Nanobody edits against a YlxR family protein

The target is a YlxR family protein from Pseudomonadota, and the binder is a nanobody; residues are numbered sequentially along each chain, not by an antibody scheme.

Target sequence: MTAIKHVPLRTCAGTGQKHPQSALLRFVNVQGVPTPEVMLGATRAPGRGVYVLPTPEALAAAVKRKAFANRIKTNRPPVGWDEILPFLKNR

Starting nanobody, the first parent sequence: EVQLVESGGGLVQPGGSLRLSCAASGFTGRILTAAWFRQAPGKEREFVAESTLLGITRYGASVVGRFTMSRDDSKNTVYLQMNSLRAEDTAVYYCAALGFGGGGRLGNYWGQGTLVTVSS

The predicted pose of the binder on its target:
Amino acid sequence: MTAIKHVPLRTCAGTGQKHPQSALLRFVNVQGVPTPEVMLGATRAPGRGVYVLPTPEALAAAVKRKAFANRIKTNRPPVGWDEILPFLKNR
Amino acid sequence: EVQLVESGGGLVQPGGSLRLSCAASGFTGRILTAAWFRQAPGKEREFVAESTLLGITRYGASVVGRFTMSRDDSKNTVYLQMNSLRAEDTAVYYCAALGFGGGGRLGNYWGQGTLVTVSS
Repeated sequence: MTAIKHVPLRTCAGTGQKHPQSALLRFVNVQGVPTPEVMLGATRAPGRGVYVLPTPEALAAAVKRKAFANRIKTNRPPVGWDEILPFLKNR
Repeated sequence: EVQLVESGGGLVQPGGSLRLSCAASGFTGRILTAAWFRQAPGKEREFVAESTLLGITRYGASVVGRFTMSRDDSKNTVYLQMNSLRAEDTAVYYCAALGFGGGGRLGNYWGQGTLVTVSS
């Protein structure tokens, strides 16, 4: 086990609040689609990412704020968009 | 509730091939992103491959051209075809997946791993 170094903070694009990077999903542009990485710290796809809390509400807010269009230059819905819609009501 | 179970590991000679499988259960809907990682004794866990719902794949530099990842969403199963195996490919291979588990929470889930030994 490697000694734990400080964990960088990132802003959640949905809520606007800062969290440890380990608490967020990183979305990257994969062939024009915002795609969340199965990510475990050190390994990243090249390029800019959008960090979002792993909740349907934060993902929906990031879409409404056009975070993916603004930061990773794609207007396409993120991977999983159709799957989050049932969870946005009465949660 | 969510389970990922790897299989297909074993002993293989250098230059050989092996196919790993990862059977997933307990997710709500399809797995959004699936991945393979590996960990050799005394080393940190290494990214091997990932695949999206759209079938787009990415590979680690050490395996590109030799390993092929695929998904069968009808069986909720993820595969890793490993060709031209080398001694340095010896590791425990882990399946990982991002998806909706119980309560609708989006999360990363991991299997327990399957051992691949490439004897030299």

All structures here are computed models, and whether an edit strengthened, weakened or left binding unchanged was likewise judged by computation, not by measurement.

Design 1. The edit was Ile56Phe, in CDR2, and predicted binding was about the same as for the parent sequence, which kept Ile56. The isoleucine had packed against the target's Val30 and Gln31, and the phenylalanine did too. The binder's Leu54 also picked up the target's Val79. The larger aromatic ring probably brought little because it found no new partner of its own.

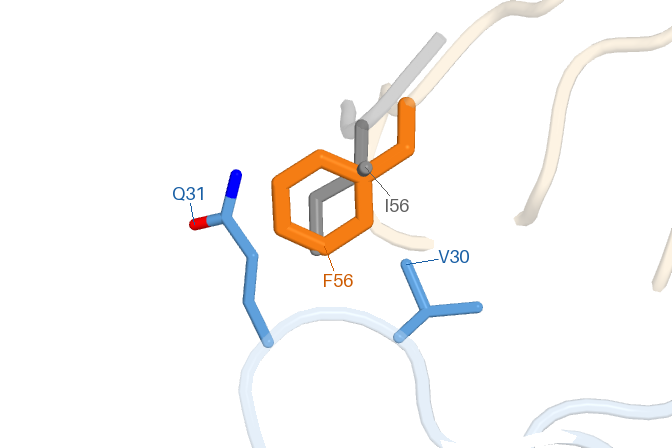
Close-up of Ile56Phe near the target's Val30 and Gln31, with the old side chain in gray, the new one in orange and target residues in blue. Here and below, any dashes link polar atoms that lie close in one sampled model; a bond that most other predictions lack is treated as absent in the text.

Design 2. The edit was Ala35Val, in CDR1. It was predicted to bind more weakly, so Ala35 stayed. In the parent sequence this small residue sat against the target's Val38. The valine variant gave no reliable model of the complex, so there are no new contacts to compare; valine's extra bulk may have been hard to fit.

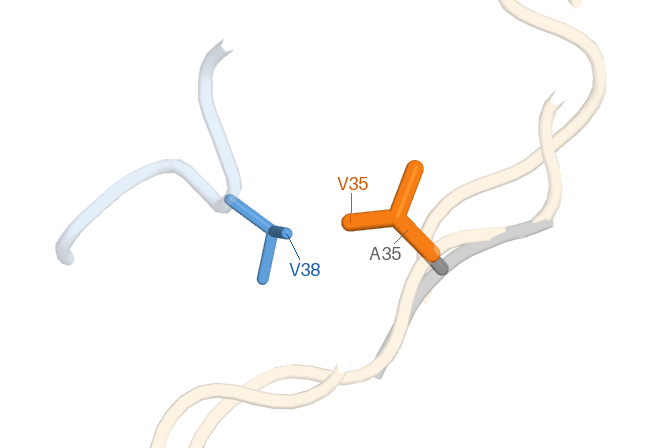
Close-up of Ala35Val near the target's Val38, with the variant laid onto the earlier design's pose.

Design 3. The edit was Arg30Ser, in CDR1, and the design was predicted to bind more weakly than the parent sequence, which kept Arg30. That arginine had formed a salt bridge with the target's Glu83. Serine carries no charge to replace it, a likely reason for the loss, though the variant's pose was too uncertain to show what serine did instead.

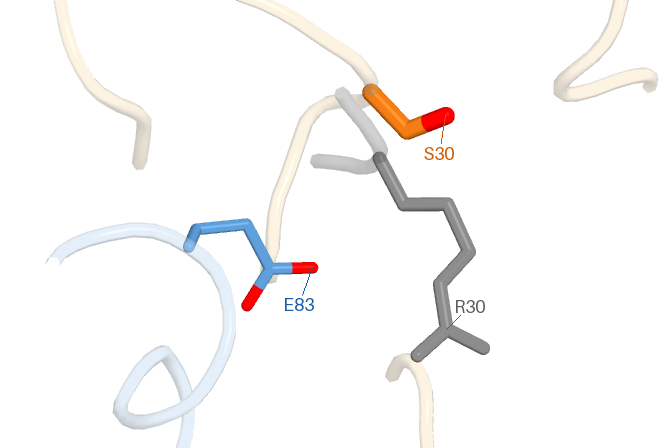
Close-up of Arg30Ser near the target's Glu83.

Design 4. The edit was Leu98Val, in CDR3. The design was predicted to bind more tightly and became the new parent sequence, carrying Val98. Leucine had packed on the target's Leu25 and Pro36; valine kept both and added Val38. Nearby, the binder's Phe37 also reached Val38 and its Arg45 reached the target's Leu40, while Leu32 exchanged Gly80 for Pro36. The gain probably reflects this broader nonpolar contact, not valine's smaller size in itself.

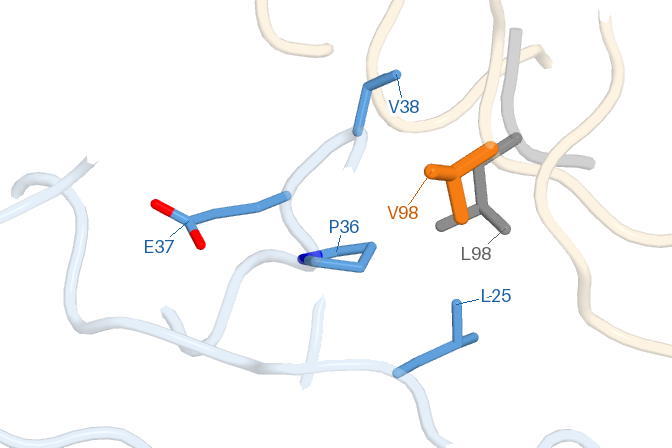
Close-up of Leu98Val near the target's Leu25, Pro36, Glu37 and Val38.

Design 5. Two CDR2 edits came together, Thr52Asn and Leu53Tyr. The pair was predicted to bind more tightly than the parent sequence, and both were carried forward. Thr52 had only packed on the target's Thr35; Asn52 kept that contact and added a hydrogen bond to it. Leu53 had packed on Val79, whereas Tyr53 packed on Val79 and Glu83 and hydrogen-bonded to Glu83 and to the backbone of Gly80. Side chains that combine polar groups with packing seem to suit this mixed surface, but the share owed to each edit is unknown.

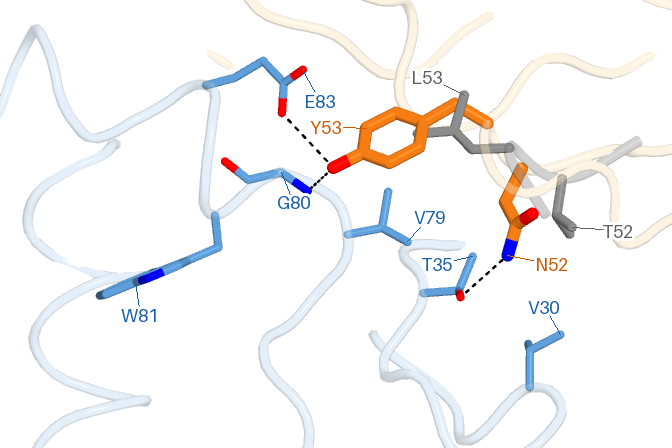
Close-up of Leu53Tyr and Thr52Asn near the target's Val30, Thr35, Val79, Gly80, Trp81 and Glu83.

Design 6. Arg30Gly in CDR1 was combined with Val98Leu in CDR3, and the design was predicted to bind much more weakly. The parent sequence kept Arg30 and Val98. Gly30 made no steady contact in place of the salt bridge to the target's Glu83. Leu98 packed only on Met39, having left Leu25, Pro36 and Val38, and the whole binder settled in a different pose. Losing the charge at position 30 may have contributed, but the two edits cannot be separated here.

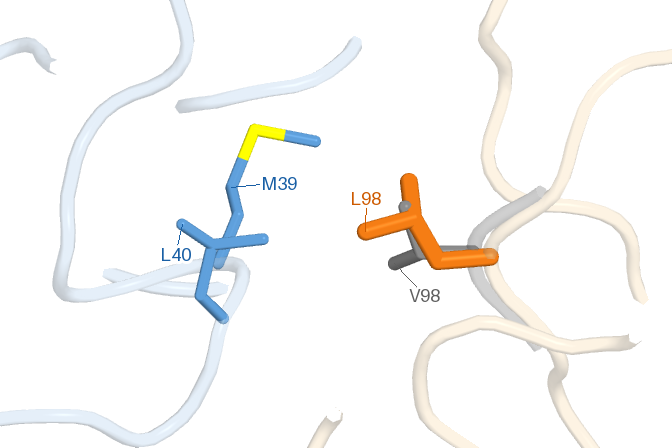
Close-up of Val98Leu near the target's Met39 and Leu40, with the old binder laid onto the new pose.

Design 7. The edit was Gly29Arg, in CDR1, and predicted binding was roughly level with the parent sequence, which retained Gly29. The glycine had made no steady contact. Arg29 packed on the target's Glu83 and Phe87 and hydrogen-bonded to the backbone of Glu83. Meanwhile the binder's Leu32 lost its packing on Glu83 and Tyr53 lost its hydrogen bond to that residue, so the new contacts were probably offset by the old ones they displaced.

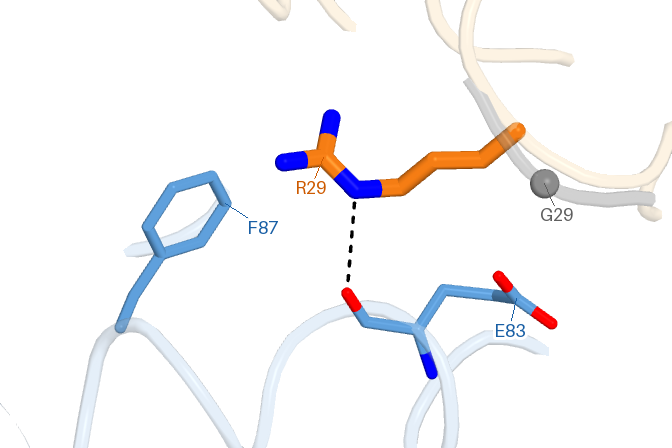
Close-up of Gly29Arg near the target's Glu83 and Phe87.

Design 8. Ile56Phe was tried again, now on the current parent sequence. This time it was predicted to bind more weakly, and Ile56 stayed. Phe56 packed on the target's Gln31 and Val33 in place of Val30 and Gln31. Elsewhere, the binder's Phe37 and Phe47 lost their packing on the target's Arg44, and Glu50 lost a salt bridge with it. That lost charge pairing is a plausible cause.

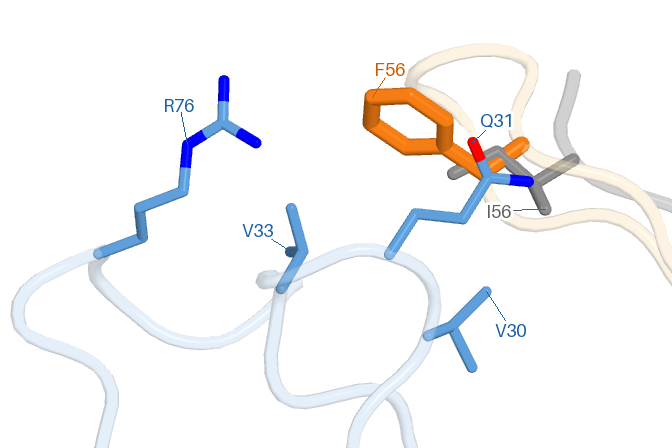
Close-up of Ile56Phe near the target's Val30, Gln31, Val33 and Arg76.

Design 9. The edit was Leu106Tyr, in CDR3, with no clear change in predicted binding; the parent sequence kept Leu106. Both side chains packed on the target's Leu25 and Pro54, but the backbone-to-backbone hydrogen bond between residue 106 and Pro54 was absent with tyrosine. The retained nonpolar packing may explain why so little changed.

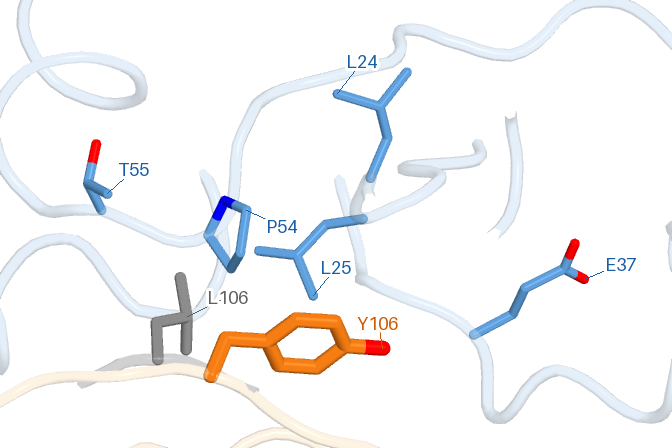
Close-up of Leu106Tyr near the target's Leu24, Leu25, Glu37, Pro54 and Thr55.

Design 10. Leu32Pro in CDR1 was paired with Asn52Ser in CDR2. The result was predicted to bind much more weakly, and neither edit was kept. Leu32 had packed on the target's Pro36, Val79, Gly80 and Glu83, while Asn52 had packed on and hydrogen-bonded to Thr35. The variant gave no trustworthy pose. Proline's stiff backbone may have disturbed the loop, but the two effects cannot be told apart.

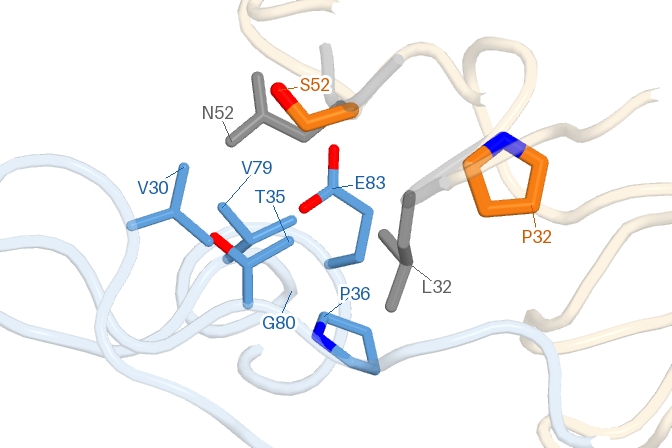
Close-up of Leu32Pro and Asn52Ser near the target's Val30, Thr35, Pro36, Val79, Gly80 and Glu83, with the variant laid onto the earlier design's pose.

Design 11. The edit was Gly104Asp, in CDR3. It was predicted to bind more tightly, and Asp104 entered the parent sequence. Glycine had made only marginal contact with the target's Pro56 and Phe87; aspartate packed on both, although the binder's Phe100 gave up its own contact with Pro56. Having a side chain at all probably helped fill this spot, and no charged partner for the aspartate appeared in the model.

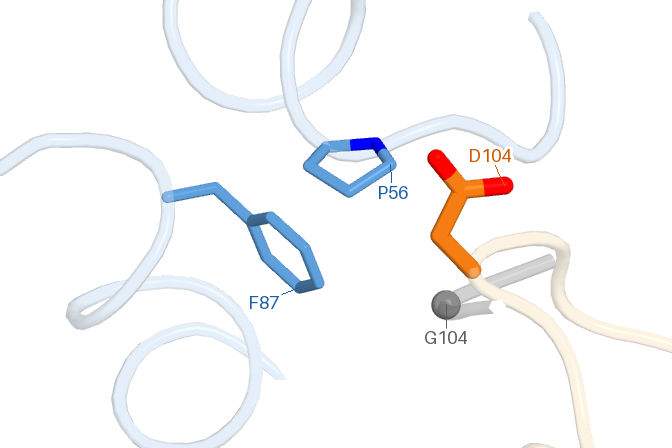
Close-up of Gly104Asp near the target's Pro56 and Phe87.

Design 12. The edit was Leu54Tyr, in CDR2, and predicted binding held steady, so Leu54 remained in the parent sequence. Leucine had packed on the target's Val33; tyrosine kept that contact and added Val79. The binder's Tyr53 already covered Val79, which may be why the extra contact counted for little.

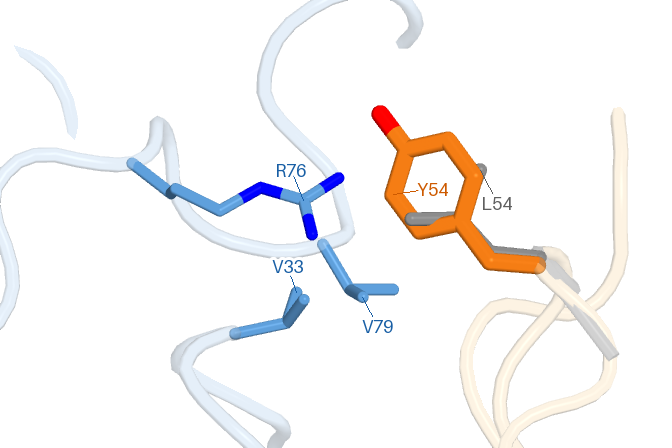
Close-up of Leu54Tyr near the target's Val33, Arg76 and Val79.

Design 13. The edit was Arg30Asn, in CDR1. Compared with the parent sequence, the design was predicted to bind more weakly, and Arg30 stayed. Asn30 still engaged the target's Glu83 by packing, a side-chain hydrogen bond and a backbone hydrogen bond, but the salt bridge was gone. Leu32 lost its packing on Glu83, and Tyr53 lost its hydrogen bonds to Glu83 and to the backbone of Gly80. Neutral hydrogen bonds seem a poor substitute for the arginine's charge.

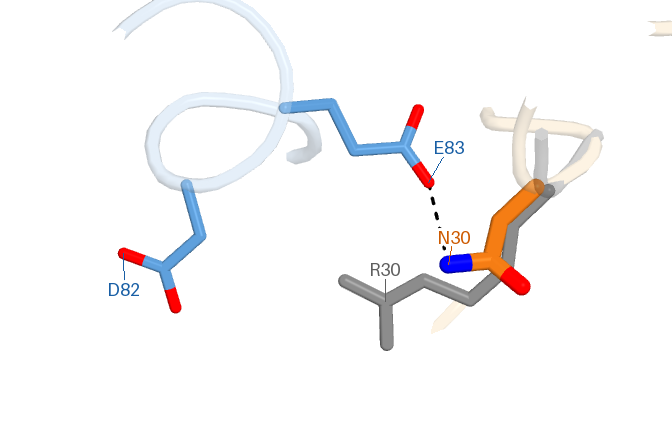
Close-up of Arg30Asn near the target's Asp82 and Glu83.

Design 14. Ile56Phe was tested once more, on the parent sequence that now carried Asp104. Predicted binding was about equal, and Ile56 was retained. Isoleucine had packed on the target's Val30, Gln31 and Val33; phenylalanine kept the last two but not Val30, while the backbone of the binder's Thr57 gained a hydrogen bond to Gln31. These small changes may have balanced out.

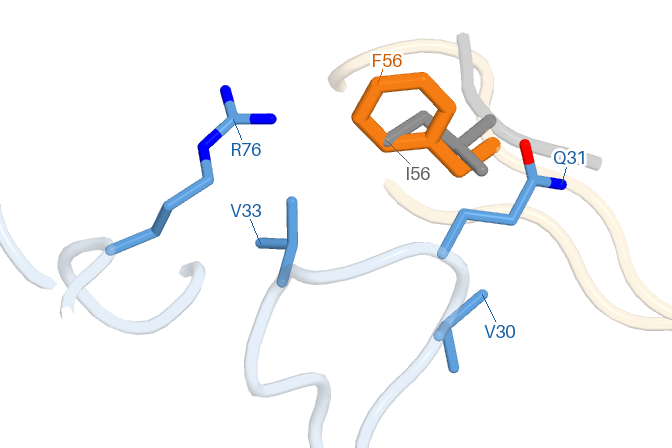
Close-up of Ile56Phe near the target's Val30, Gln31, Val33 and Arg76.

Design 15. The edit was Asn108His, in CDR3, and it left predicted binding essentially unchanged; Asn108 stayed. Asparagine had packed on the target's Met39 and hydrogen-bonded to its backbone. Histidine packed on Leu25 and Val38 instead, with a hydrogen bond to the backbone of Val38. Since both residues are polar, one backbone hydrogen bond was probably traded for another.

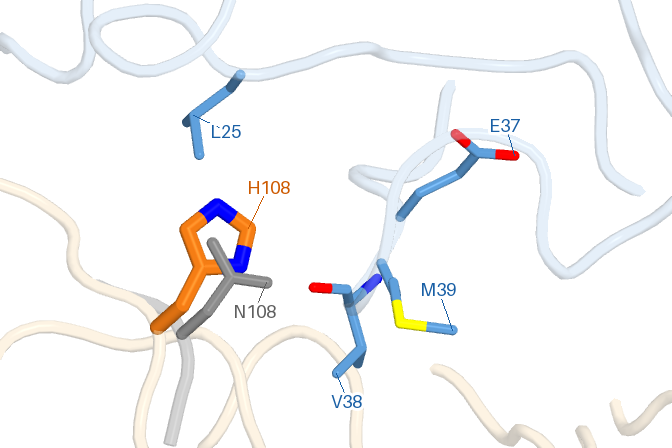
Close-up of Asn108His near the target's Leu25, Glu37, Val38 and Met39.

Design 16. Asn52Val in CDR2 came with Arg105Gly in CDR3, and the pair was predicted to bind more weakly than the parent sequence, which kept both original residues. Val52 still packed on the target's Thr35 but lost the hydrogen bond to it and the contact with Val79. Arg105 had packed on Thr55, whereas Gly105 only grazed Pro54 and Phe87. Tyr53 also lost its packing on Glu83 and its hydrogen bond to the backbone of Gly80. Valine cannot form the side-chain hydrogen bond, which may matter, but the blame cannot be divided.

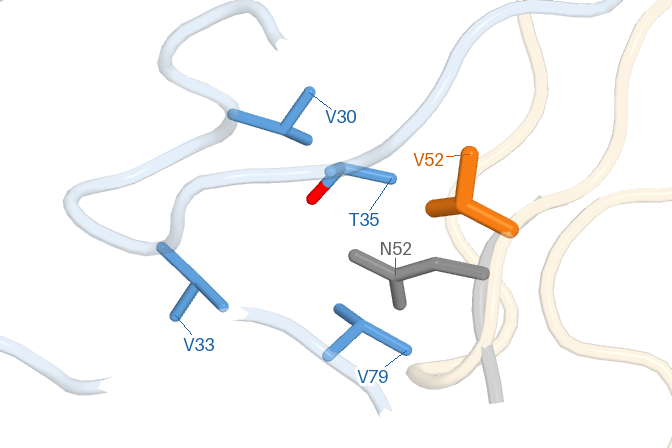
Close-up of Asn52Val near the target's Val30, Val33, Thr35 and Val79.

Design 17. The edit was Val98Leu, in CDR3, which reversed the change carried since design 4. It was predicted to bind more tightly, and Leu98 joined the parent sequence. Valine had been packing on the target's Pro36 and Val38; leucine held both and added Leu25. The binder's Glu50 gained a hydrogen bond to the backbone of Val38, while Asn108 lost one to the backbone of Met39. Leucine's greater reach probably helped in this context, so the better residue here appears to depend on its surroundings.

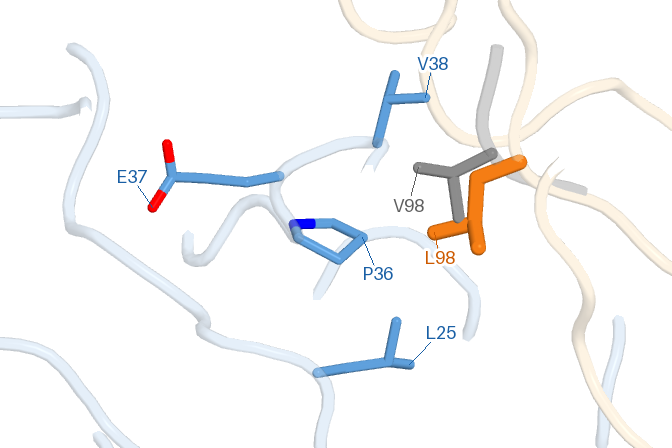
Close-up of Val98Leu near the target's Leu25, Pro36, Glu37 and Val38.

Design 18. The edit was Leu32Arg, in CDR1, and it was predicted to bind much more weakly, so Leu32 stayed. Leucine had packed on the target's Pro36, Val79, Gly80 and Glu83. No dependable pose emerged for the arginine. A charged side chain probably suits this largely nonpolar patch badly, even with Glu83 close by.

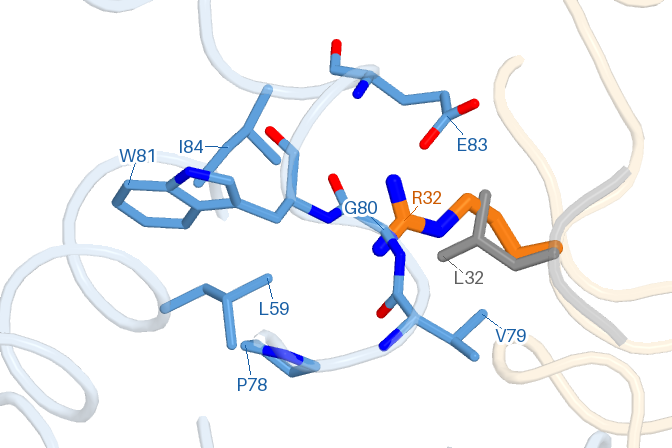
Close-up of Leu32Arg near the target's Leu59, Pro78, Val79, Gly80, Trp81, Glu83 and Ile84, with the variant laid onto the earlier design's pose.

The best sequence overall was the parent left by design 17. It differs from the start by Thr52Asn, Leu53Tyr and Gly104Asp, has leucine at position 98 as the start did, and was predicted to bind far more tightly than the start.

Final nanobody: EVQLVESGGGLVQPGGSLRLSCAASGFTGRILTAAWFRQAPGKEREFVAESNYLGITRYGASVVGRFTMSRDDSKNTVYLQMNSLRAEDTAVYYCAALGFGGGDRLGNYWGQGTLVTVSS

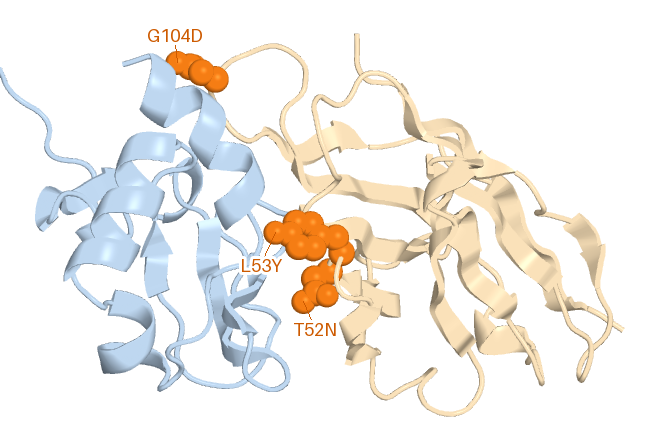
The whole final complex, with the target in pale blue, the binder in pale orange and the side chains that differ from the start shown as orange spheres.

What this target wants from a binder

The predictions favor a positive charge at binder position 30, facing the target's acidic Glu83: serine and asparagine each did worse, and glycine did much worse alongside a second edit. A further arginine at position 29 added nothing. Next to it, position 32 favors a nonpolar leucine against Pro36, Val79 and Gly80. Arginine there was strongly disfavored, and proline is best avoided, though it was tried only with another edit. Position 35 favors a residue as small as alanine.

In CDR2, the predictions favor Asn52 and Tyr53 together, where packing and hydrogen bonds meet Thr35, Val79, Gly80 and Glu83; their separate worth remains untested. Position 54 accepted leucine or tyrosine. At position 56, isoleucine is the safer choice, since phenylalanine was neutral twice and worse once.

In CDR3, position 98 needs a nonpolar side chain against Pro36 and Val38, with the choice between valine and leucine depending on the rest of the sequence. Aspartate was favored over glycine at position 104, beside Pro56 and Phe87. Positions 106 and 108 tolerated the single swaps tried. Removing the side chain of Arg105 is a doubtful move, having been tested only together with the loss of Asn52.